# Designing an antibody against ribosomal protein uL5

The surface this antibody covers on bacterial uL5, a protein of the large ribosomal subunit, is built from helices, loops and a little strand. It is rich in lysine and arginine, with a few hydrophobic and acidic side chains among them. The binder is an Fv, made of heavy chain (HC) and light chain (LC) variable domains.

The target sequence: MSSLLEQYRKKIVPAMQKAFDIENVMAVPRVEKVVINVGIGKVAKDEKFLEKAQKDLALLSGQKAVFRTAKQSISGFKTRQGMRIGLVVTLRGKRMYDFIDRLIHVALPRSKDFRGIDSKNFDSSGNLNLGIKEHSIFPEITYESLKDIFGLEVTVVTTAKNRERGIELLKLMGFPIKKDK

The starting Fv: VH: DVQLQESGPSLVKPSQTLSLTCSVTGDSIIYDYWSWIRKFPGNRLEYMGYVSSYGSTTYNPSLKSRISITRDTSKNQYYLDLNSVTTEDTATYYCANFDFDYWGQGTLVTVSA VL: DIVLTQSPATLSVTPGNSVSLSCRASQSVFELLHWYQQKSHESPRLLIKFTTERASGIPSRFSGSGSGTDFTLSINSVETEDFGMYFCQQDLDYISTFGGGTKLEIK

Predicted structure:
């Protein structure tokens, strides 16, 4: 069985070259990184929750999360400089492809509410932003209380430079993208 | 503050199984992927394989019939078994995490009669 | 398999001078190329990840550049502690491959 990296190199690159008449292999779009964000503003001071969330993120991503902090006070006076406002994991390379594979083939099929990715979730540069309501769709996550469950914002950053190429790239990689009418 | 340390025999006879242990301290092994790498005489490095945070293994195709990587999460250790060794398996063996930013000290294993 | 060819095999330099080490891949690895230092009797140490990004704690005199098949590790104003072996690693495949190394030695 071919890995997603091997499929990209051997099958997806040629398919993208044909689809968009791309001569130079180095110009073919690819996934550059995956960013996983968890907002924690409401629970910023709940150290027990934060410890569990950080460990859960490392378990599902294979990489230790880092805290994202506010760089300055924001109007509305709820956020102060240095306040922890999120957890972030940035995945690249083979760890990224391993995560994408598990997201597509294991986690997303386990989601009861998931109906496919809307093409509107792609930005003008061809990046995908996907909201996951419950991180427990990854089977390696265990929890004792519903309070331990949190949502993930998954951003798939590509080198596509436009929406059409980004959509086609991720469709070829196996992302379940809804059909447009 | 993750630290890794290899342990096991320094001398193994041909046709036997080379078995090594990597002991990990500073965090649980279930929260990273864990690798074995070896360095041959002459400074050639070879990535042997890894075990994921969820227990799946991936091996170098050149070794796939001879290699096994396992783990014991209760001991926070993971293991290398390399079957049917020859003198060509003489190398310094390292354990490391998936991104290779944490390495063990390495252990020289000599295969000779 | 992706083959990485490092050149030169040995590089002699007087401390204070700058050097560049080359790594060429047999096929494109995009930016998925990492650099390691290994001194005698030590484990490898990650220097540069993803072609250009210094790992934590690595001095700014180390820098990386390149893309695709051609990559360079630059050491600006070499210090005596910099002598040792340098390896590149491609990370496109789940089972990575390494270059044969460049030995940096005192002239």
């Amino acid at each position: 069985m071919s890995s997603l990296l091997e499929q990209y190199r051997k099958k997806i690159v040629p398919a993208m070259q044909k689809a968009f008449d791309i001569e130079n292999v180095m110009a073919v779009p690819r996934v550059e990184k995956v960013v996983i964000n968890v907002g924690i503003g409401k629970v910023a001071k709940d150290e027990k929750f934060l410890e569990k969330a950080q460990k859960d993120l490392a378990l599902l991503s294979g990489q230790k999360a880092v805290f994202r902090t506010a760089k300055q006070s924001i109007s509305g006076f709820k956020t102060r400089q240095g306040m922890r406002i999120g957890l972030v994991v940035t995945l690249r390379g083979k760890r990224m492809y391993d995560f994408i594979d598990r997201l597509i083939h294991v986690a997303l099929p386990r989601s009861k509410d998931f109906r496919g990715i809307d093409s509107k979730n792609f930005d003008s540069s061809g990046n995908l932003n996907l909201g996951i309501k419950e991180h427990s769709i990854f089977p390696e996550i265990t929890y004792e209380s519903l309070k331990d469950i949190f949502g993930l914002e998954v951003t798939v950053v590509t080198t596509a430079k436009n929406r059409e190429r980004g959509i086609e790239l991720l469709k070829l990689m196996g992302f379940p993208i809804k059909k447009d009418k | 503050d993750v630290q890794l340390q290899e342990s096991g025999p320094s001398l193994v006879k041909p046709s036997q199984t080379l078995s090594l242990t990597c002991s990990v301290t500073g965090d649980s092994i279930i929260y990273d992927y864990w690798s074995w790498i070896r360095k041959f005489p002459g400074n050639r490095l070879e990535y042997m394989g890894y075990v994921s945070s969820y227990g799946s293994t991936t091996y170098n195709p050149s070794l796939k019939s001879r290699i096994s990587i396992t783990r014991d999460t209760s001991k926070n250790q993971y293991y290398l078994d390399l079957n049917s060794v020859t003198t060509e398996d003489t190398a310094t063996y390292y354990c490391a995490n998936f991104d290779f930013d944490y390495w063990g000290q390495g252990t020289l294993v000599t295969v000779s009669a | 398999d992706i083959v990485l060819t490092q050149s030169p095999a040995t590089l002699s330099v007087t401390p204070g001078n700058s050097v560049s080490l080359s790594c060429r891949a047999s096929q494109s690895v995009f930016e998925l190329l990492h650099w390691y230092q290994q001194k005698s009797h030590e484990s490898p140490r990650l220097l540069i990840k993803f072609t250009t990004e210094r790992a934590s704690g690595i001095p700014s005199r180390f820098s990386g550049s390149g893309s695709g098949t051609d990559f360079t590790l630059s050491i600006n104003s070499v210090e005596t502690e910099d002598f040792g072996m340098y390896f590149c690693q491609q990370d496109l495949d789940y089972i990575s491959t390494f270059g044969g190394g460049t030995k940096l030695e005192i002239k």

Every structure and every effect on binding here comes from computer prediction, not from experiment. Numbering runs sequentially along each chain instead of following an antibody scheme. Binder residues carry HC or LC, and all others belong to the target. Each mutant is compared with the parent, meaning the best design so far.

## 1. HC Y31N

With HC Y31N in place, predicted binding falls sharply. In the parent, HC Tyr31 of CDR-H1 lies against Lys55, Ala58 and Leu59, a helical patch that offers mostly hydrocarbon to a broad ring. Asparagine is shorter and more polar, so it probably cannot cover that patch. The mutant has no reliable docked structure to confirm this, and the tyrosine stays.

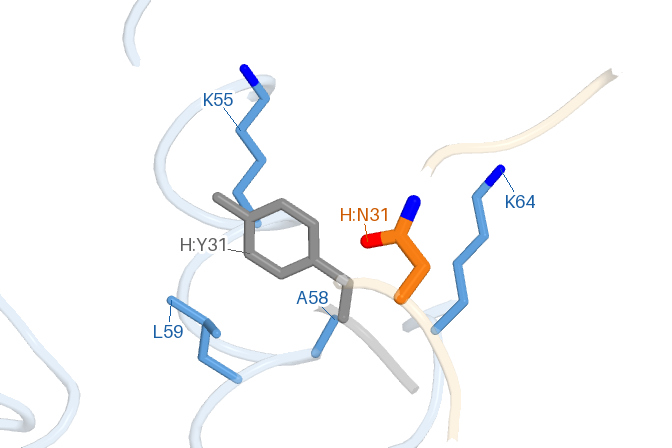
HC Y31N near Lys55, Ala58, Leu59 and Lys64, with the old side chain in gray, the new one in orange and target residues in blue. Throughout, dashed lines are the polar contacts of just the one model drawn; a bond that most other predictions lack is treated as absent in the text.

## 2. LC Y94D

The LC Y94D mutant, modelled in complex with the target, appears to be a stronger binder. LC Tyr94 in CDR-L3 rests on Ser3, Leu5 and Lys94, makes a backbone hydrogen bond to Lys94, and hydrogen bonds to the backbone of Asp98. The aspartate keeps only the backbone bond to Lys94. Elsewhere, HC Tyr54 trades its hydrogen bond to Asp98 for one to the Leu60 backbone and picks up contact with Glu140.

The lost contacts do not explain a gain. A negative charge may simply suit this basic neighborhood, although no salt bridge appears here. This mutant becomes the parent.

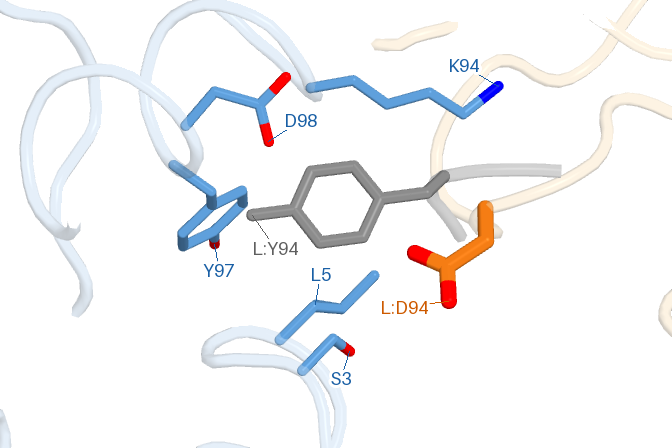
LC Y94D with the target's Ser3, Leu5, Lys94, Tyr97 and Asp98.

## 3. LC F30Y and LC L92E

Together, LC F30Y and LC L92E are predicted to make the antibody bind better. In CDR-L1, LC Phe30 sits against Arg30, and the tyrosine keeps that contact while also reaching Met26. In CDR-L3, LC Leu92 only leans on Arg9, whereas the glutamate forms a salt bridge with it. HC Tyr54 loses its recent contacts with Leu60 and Glu140.

Both the charge pairing and the wider ring contact are plausible contributors, but their effects cannot be separated here. Both mutations carry forward.

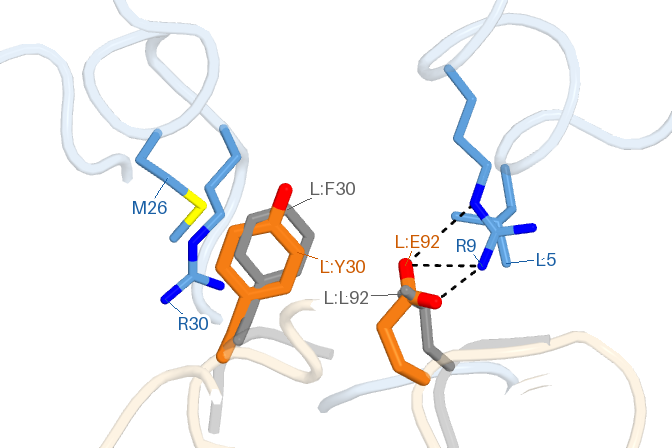
LC F30Y and LC L92E with the target's Leu5, Arg9, Met26 and Arg30.

## 4. HC Y31W and LC D94S

After HC Y31W and LC D94S, computed affinity drops far below the parent's. In the parent, HC Tyr31 covers Lys55, Ala58 and Leu59, while LC Asp94 just grazes Ser3, Leu5 and Lys94. The mutant does not settle into a dependable pose. Tryptophan may be too bulky for the helical patch, and serine removes a potentially useful charge. Either could be responsible, and neither is kept.

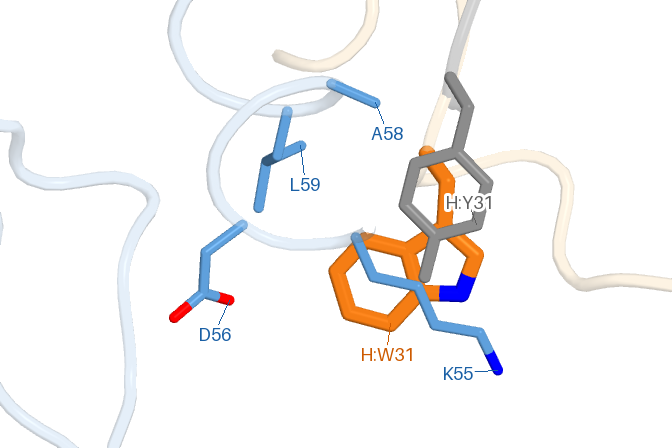
HC Y31W with the target's Lys55, Asp56, Ala58 and Leu59.

## 5. HC Y33N and LC F50Y

With HC Y33N and LC F50Y in place, modelled binding falls steeply. HC Tyr33 in CDR-H1 normally nestles against Gly62, Arg95 and Asp98 and hydrogen bonds to Asp98. LC Phe50 in CDR-L2 lies on Arg92. No trustworthy complex emerges for the mutant. Losing a ring looks more disruptive than gaining a hydroxyl, but this pair cannot prove it. The parent stands.

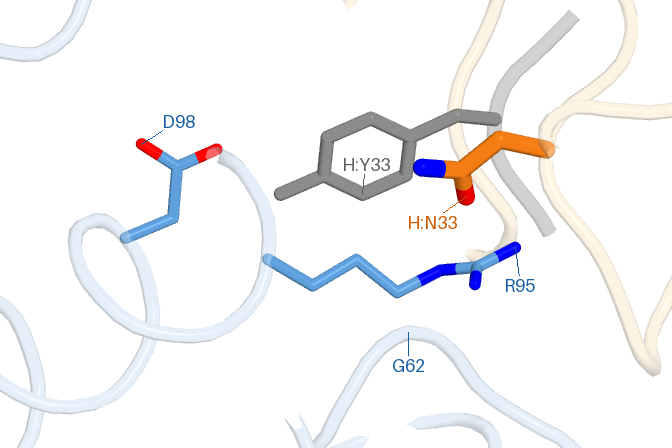
HC Y33N with the target's Gly62, Arg95 and Asp98.

## 6. LC S28G and LC Y30R

The mutant carrying LC S28G and LC Y30R looks like a weaker binder in the model. In CDR-L1, LC Ser28 touches Met26, but the glycine holds no lasting contact. LC Tyr30 spans Met26 and Arg30, while the arginine touches only Arg30, bringing two positive charges together. LC Glu31 also loses its salt bridge to Arg30, although HC Tyr54 regains its bond to the Leu60 backbone.

Repulsion is a likely contributor, and the glycine may add to the cost. Both mutations are dropped.

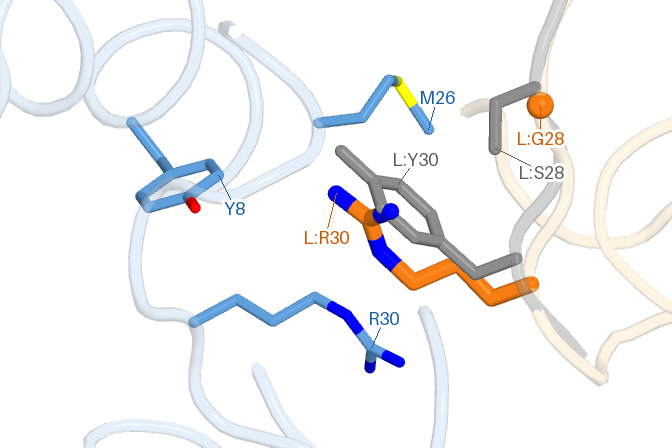
LC Y30R and LC S28G with the target's Tyr8, Met26 and Arg30.

## 7. HC Y33V

On its own, HC Y33V is expected to make the antibody bind much worse. Valine lacks both the ring that reaches Gly62, Arg95 and Asp98 and the hydroxyl that can bond to Asp98, and the mutant's placement on the target is uncertain. Alongside the asparagine mutant, this suggests that the site needs tyrosine's reach and perhaps its hydrogen bond. HC Tyr33 stays.

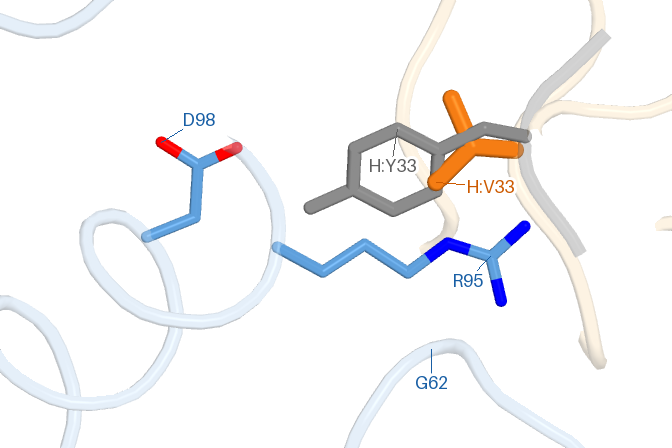
HC Y33V with the target's Gly62, Arg95 and Asp98.

## 8. HC I30F and LC E31D

Following HC I30F and LC E31D, predicted affinity decreases greatly. In CDR-H1, HC Ile30 and its phenylalanine replacement both contact Leu59. In CDR-L1, LC Glu31 forms a salt bridge with Arg30 despite the nearby negative charge of Glu32, but the aspartate has no stable partner. HC Tyr54 again picks up the Leu60 backbone.

Aspartate is one methylene shorter and may fall short of Arg30. The bulkier phenylalanine could also be at fault, and neither mutation is retained.

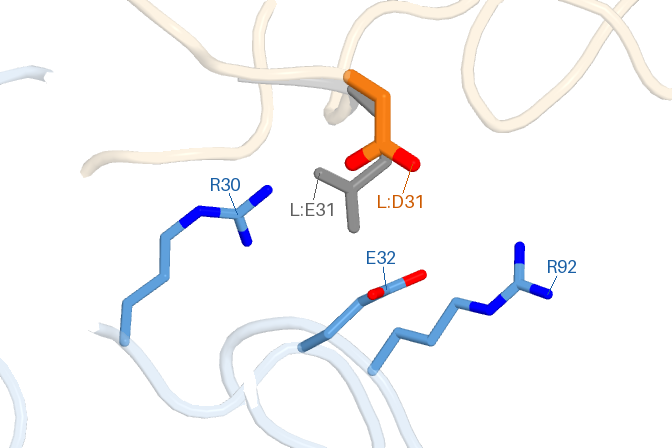
LC E31D with the target's Arg30, Glu32 and Arg92.

## 9. HC Y31S and HC F98R

With HC Y31S and HC F98R in place, computed binding falls heavily. Serine removes the ring over Lys55, Ala58 and Leu59. In CDR-H3, arginine replaces HC Phe98, which rests on Lys94 and Arg95, so it would probably face two like charges. Both are reasonable suspects, but the mutant gives no credible pose to inspect. The parent is unchanged.

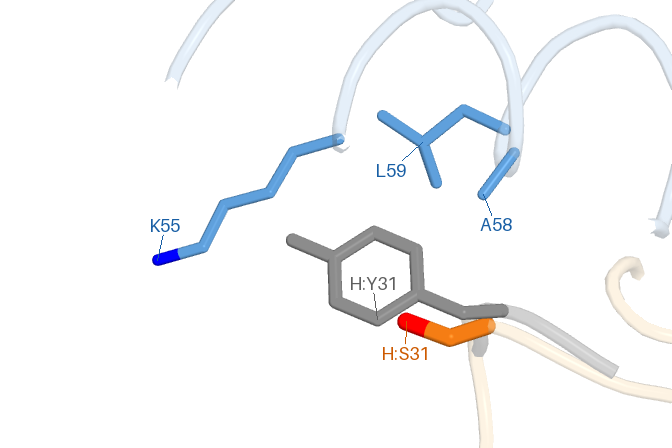
HC Y31S, laid onto the parent's pose, with the target's Lys55, Ala58 and Leu59.

## 10. LC Y30L

Modelled with the target, the LC Y30L mutant seems to bind about as well as the parent. Leucine keeps the contact with Arg30 and gives up Met26, while LC Asp94 gains a salt bridge to Lys94. This position apparently does not require an aromatic ring, though the new bridge may mask a small cost. With no clear gain, LC Tyr30 remains.

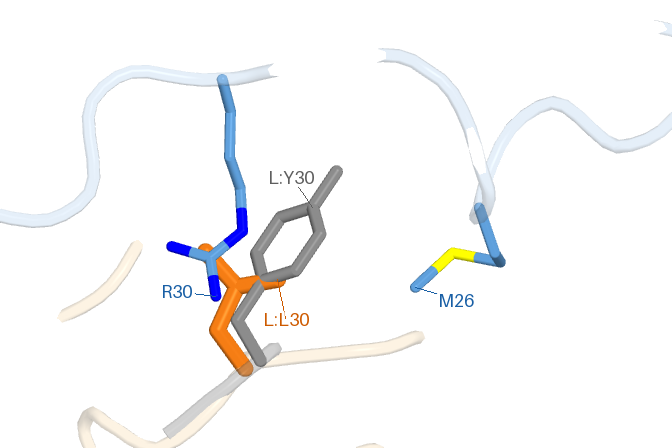
LC Y30L with the target's Met26 and Arg30.

## 11. HC Y54S

The HC Y54S mutation leaves the antibody binding far worse in the prediction. HC Tyr54 in CDR-H2 lies against Asp98 and Arg102, whereas serine makes no persistent contact. The loss extends to CDR-H1, where HC Ile30 leaves Leu59 and HC Tyr33 leaves Gly62. A large side chain here may help seat the neighboring loop, and the tyrosine is kept.

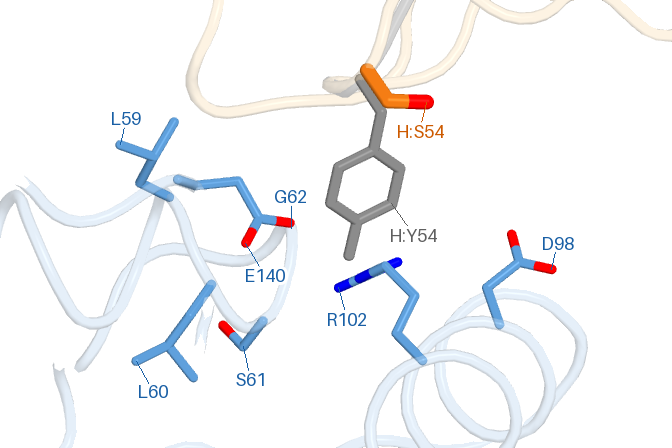
HC Y54S with the target's Leu59, Leu60, Ser61, Gly62, Asp98, Arg102 and Glu140.

## 12. HC Y54E

With the parent as reference, modelled affinity decreases after HC Y54E. The glutamate touches Arg102 and forms a salt bridge with it, but it loses tyrosine's contact with Asp98 and sits close to the like-charged Glu140. The penalty is milder than with serine, perhaps because Arg102 stays engaged. A neutral ring seems better suited to this mix of charges, so the parent stands.

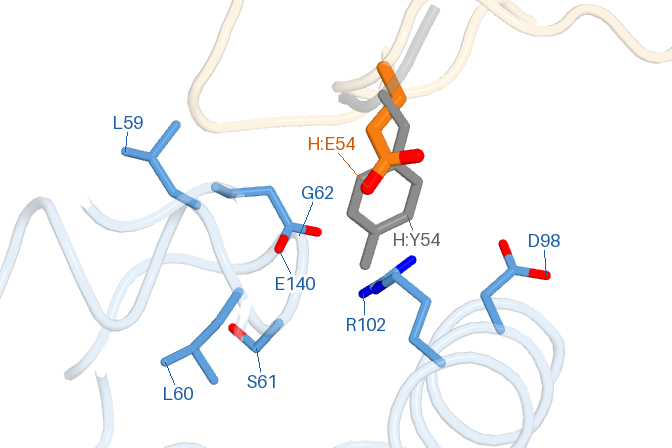
HC Y54E with the target's Leu59, Leu60, Ser61, Gly62, Asp98, Arg102 and Glu140.

## 13. HC D99E and LC Y30L

With HC D99E and LC Y30L in place, predicted binding falls a long way. In CDR-H3, the glutamate preserves the salt bridge that HC Asp99 makes with Arg95. The leucine again holds Arg30 and loses Met26. Because LC Y30L alone is roughly neutral, suspicion falls on HC D99E or on the combination. The contacts do not account for so large a drop, though a longer side chain might strain the loop. Neither mutation is kept.

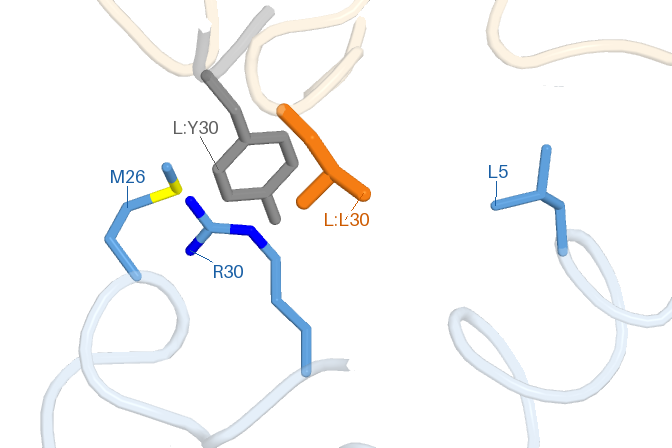
LC Y30L with the target's Leu5, Met26 and Arg30.

## 14. HC F98D

The HC F98D mutant comes out as a stronger binder in the modelled complex. HC Phe98 in CDR-H3 rests on Lys94 and Arg95. The aspartate gives up Arg95 but stays against Lys94 and forms a salt bridge with it. HC Tyr33 now touches Lys94 too, and the framework residue HC Tyr47 hydrogen bonds to it. At Arg92, LC Leu32 gains a contact while LC Glu53 loses its salt bridge.

The gain plausibly comes from giving Lys94 an opposite charge and a more complete pocket. The mutation is kept.

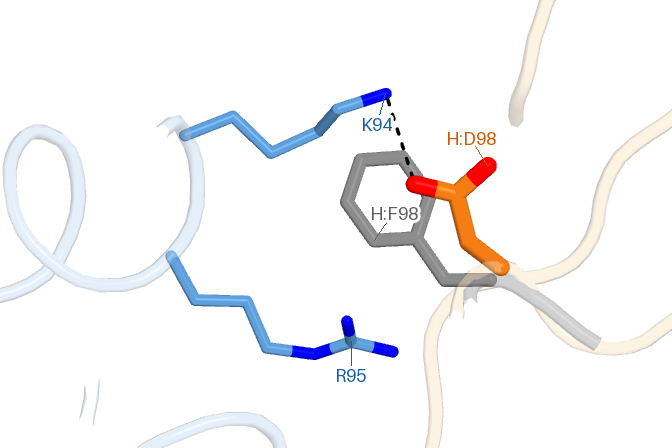
HC F98D with the target's Lys94 and Arg95.

## The resulting design

The best design overall combines HC F98D with LC F30Y, LC L92E and LC Y94D. It is predicted to bind far better than the starting Fv, with a confidently modelled interface.

Its sequence: VH: DVQLQESGPSLVKPSQTLSLTCSVTGDSIIYDYWSWIRKFPGNRLEYMGYVSSYGSTTYNPSLKSRISITRDTSKNQYYLDLNSVTTEDTATYYCANDDFDYWGQGTLVTVSA VL: DIVLTQSPATLSVTPGNSVSLSCRASQSVYELLHWYQQKSHESPRLLIKFTTERASGIPSRFSGSGSGTDFTLSINSVETEDFGMYFCQQDEDDISTFGGGTKLEIK

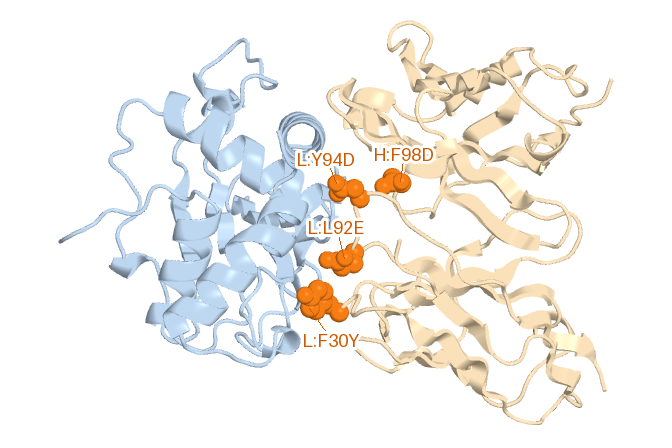
The whole final complex, with the target in pale blue, the binder in pale orange and side chains that differ from the start as orange spheres.

## What uL5 wants from a binder

The predictions favor acidic side chains facing the target's basic ones. HC Asp98 pairs with Lys94, which LC Asp94 also holds through a backbone hydrogen bond. HC Asp99 meets Arg95, LC Glu31 meets Arg30, and LC Glu92 meets Arg9. HC Asp27, HC Asp32 and LC Asp93 add bridges to Lys64, Arg95 and Arg9 respectively, though no mutant tests them.

They also favor three heavy chain tyrosines: HC Tyr31 over Lys55, Ala58 and Leu59, HC Tyr33 between Gly62 and Asp98, and HC Tyr54 against Arg102. LC position 30 is more forgiving, accepting tyrosine or leucine beside Arg30.

The models argue against shrinking those heavy chain rings or placing an acid near Glu140, even to gain a salt bridge. Paired mutations give more tentative warnings against arginine facing Arg30 or Lys94, and against swapping aspartate and glutamate in an existing bridge, where length may matter as much as charge.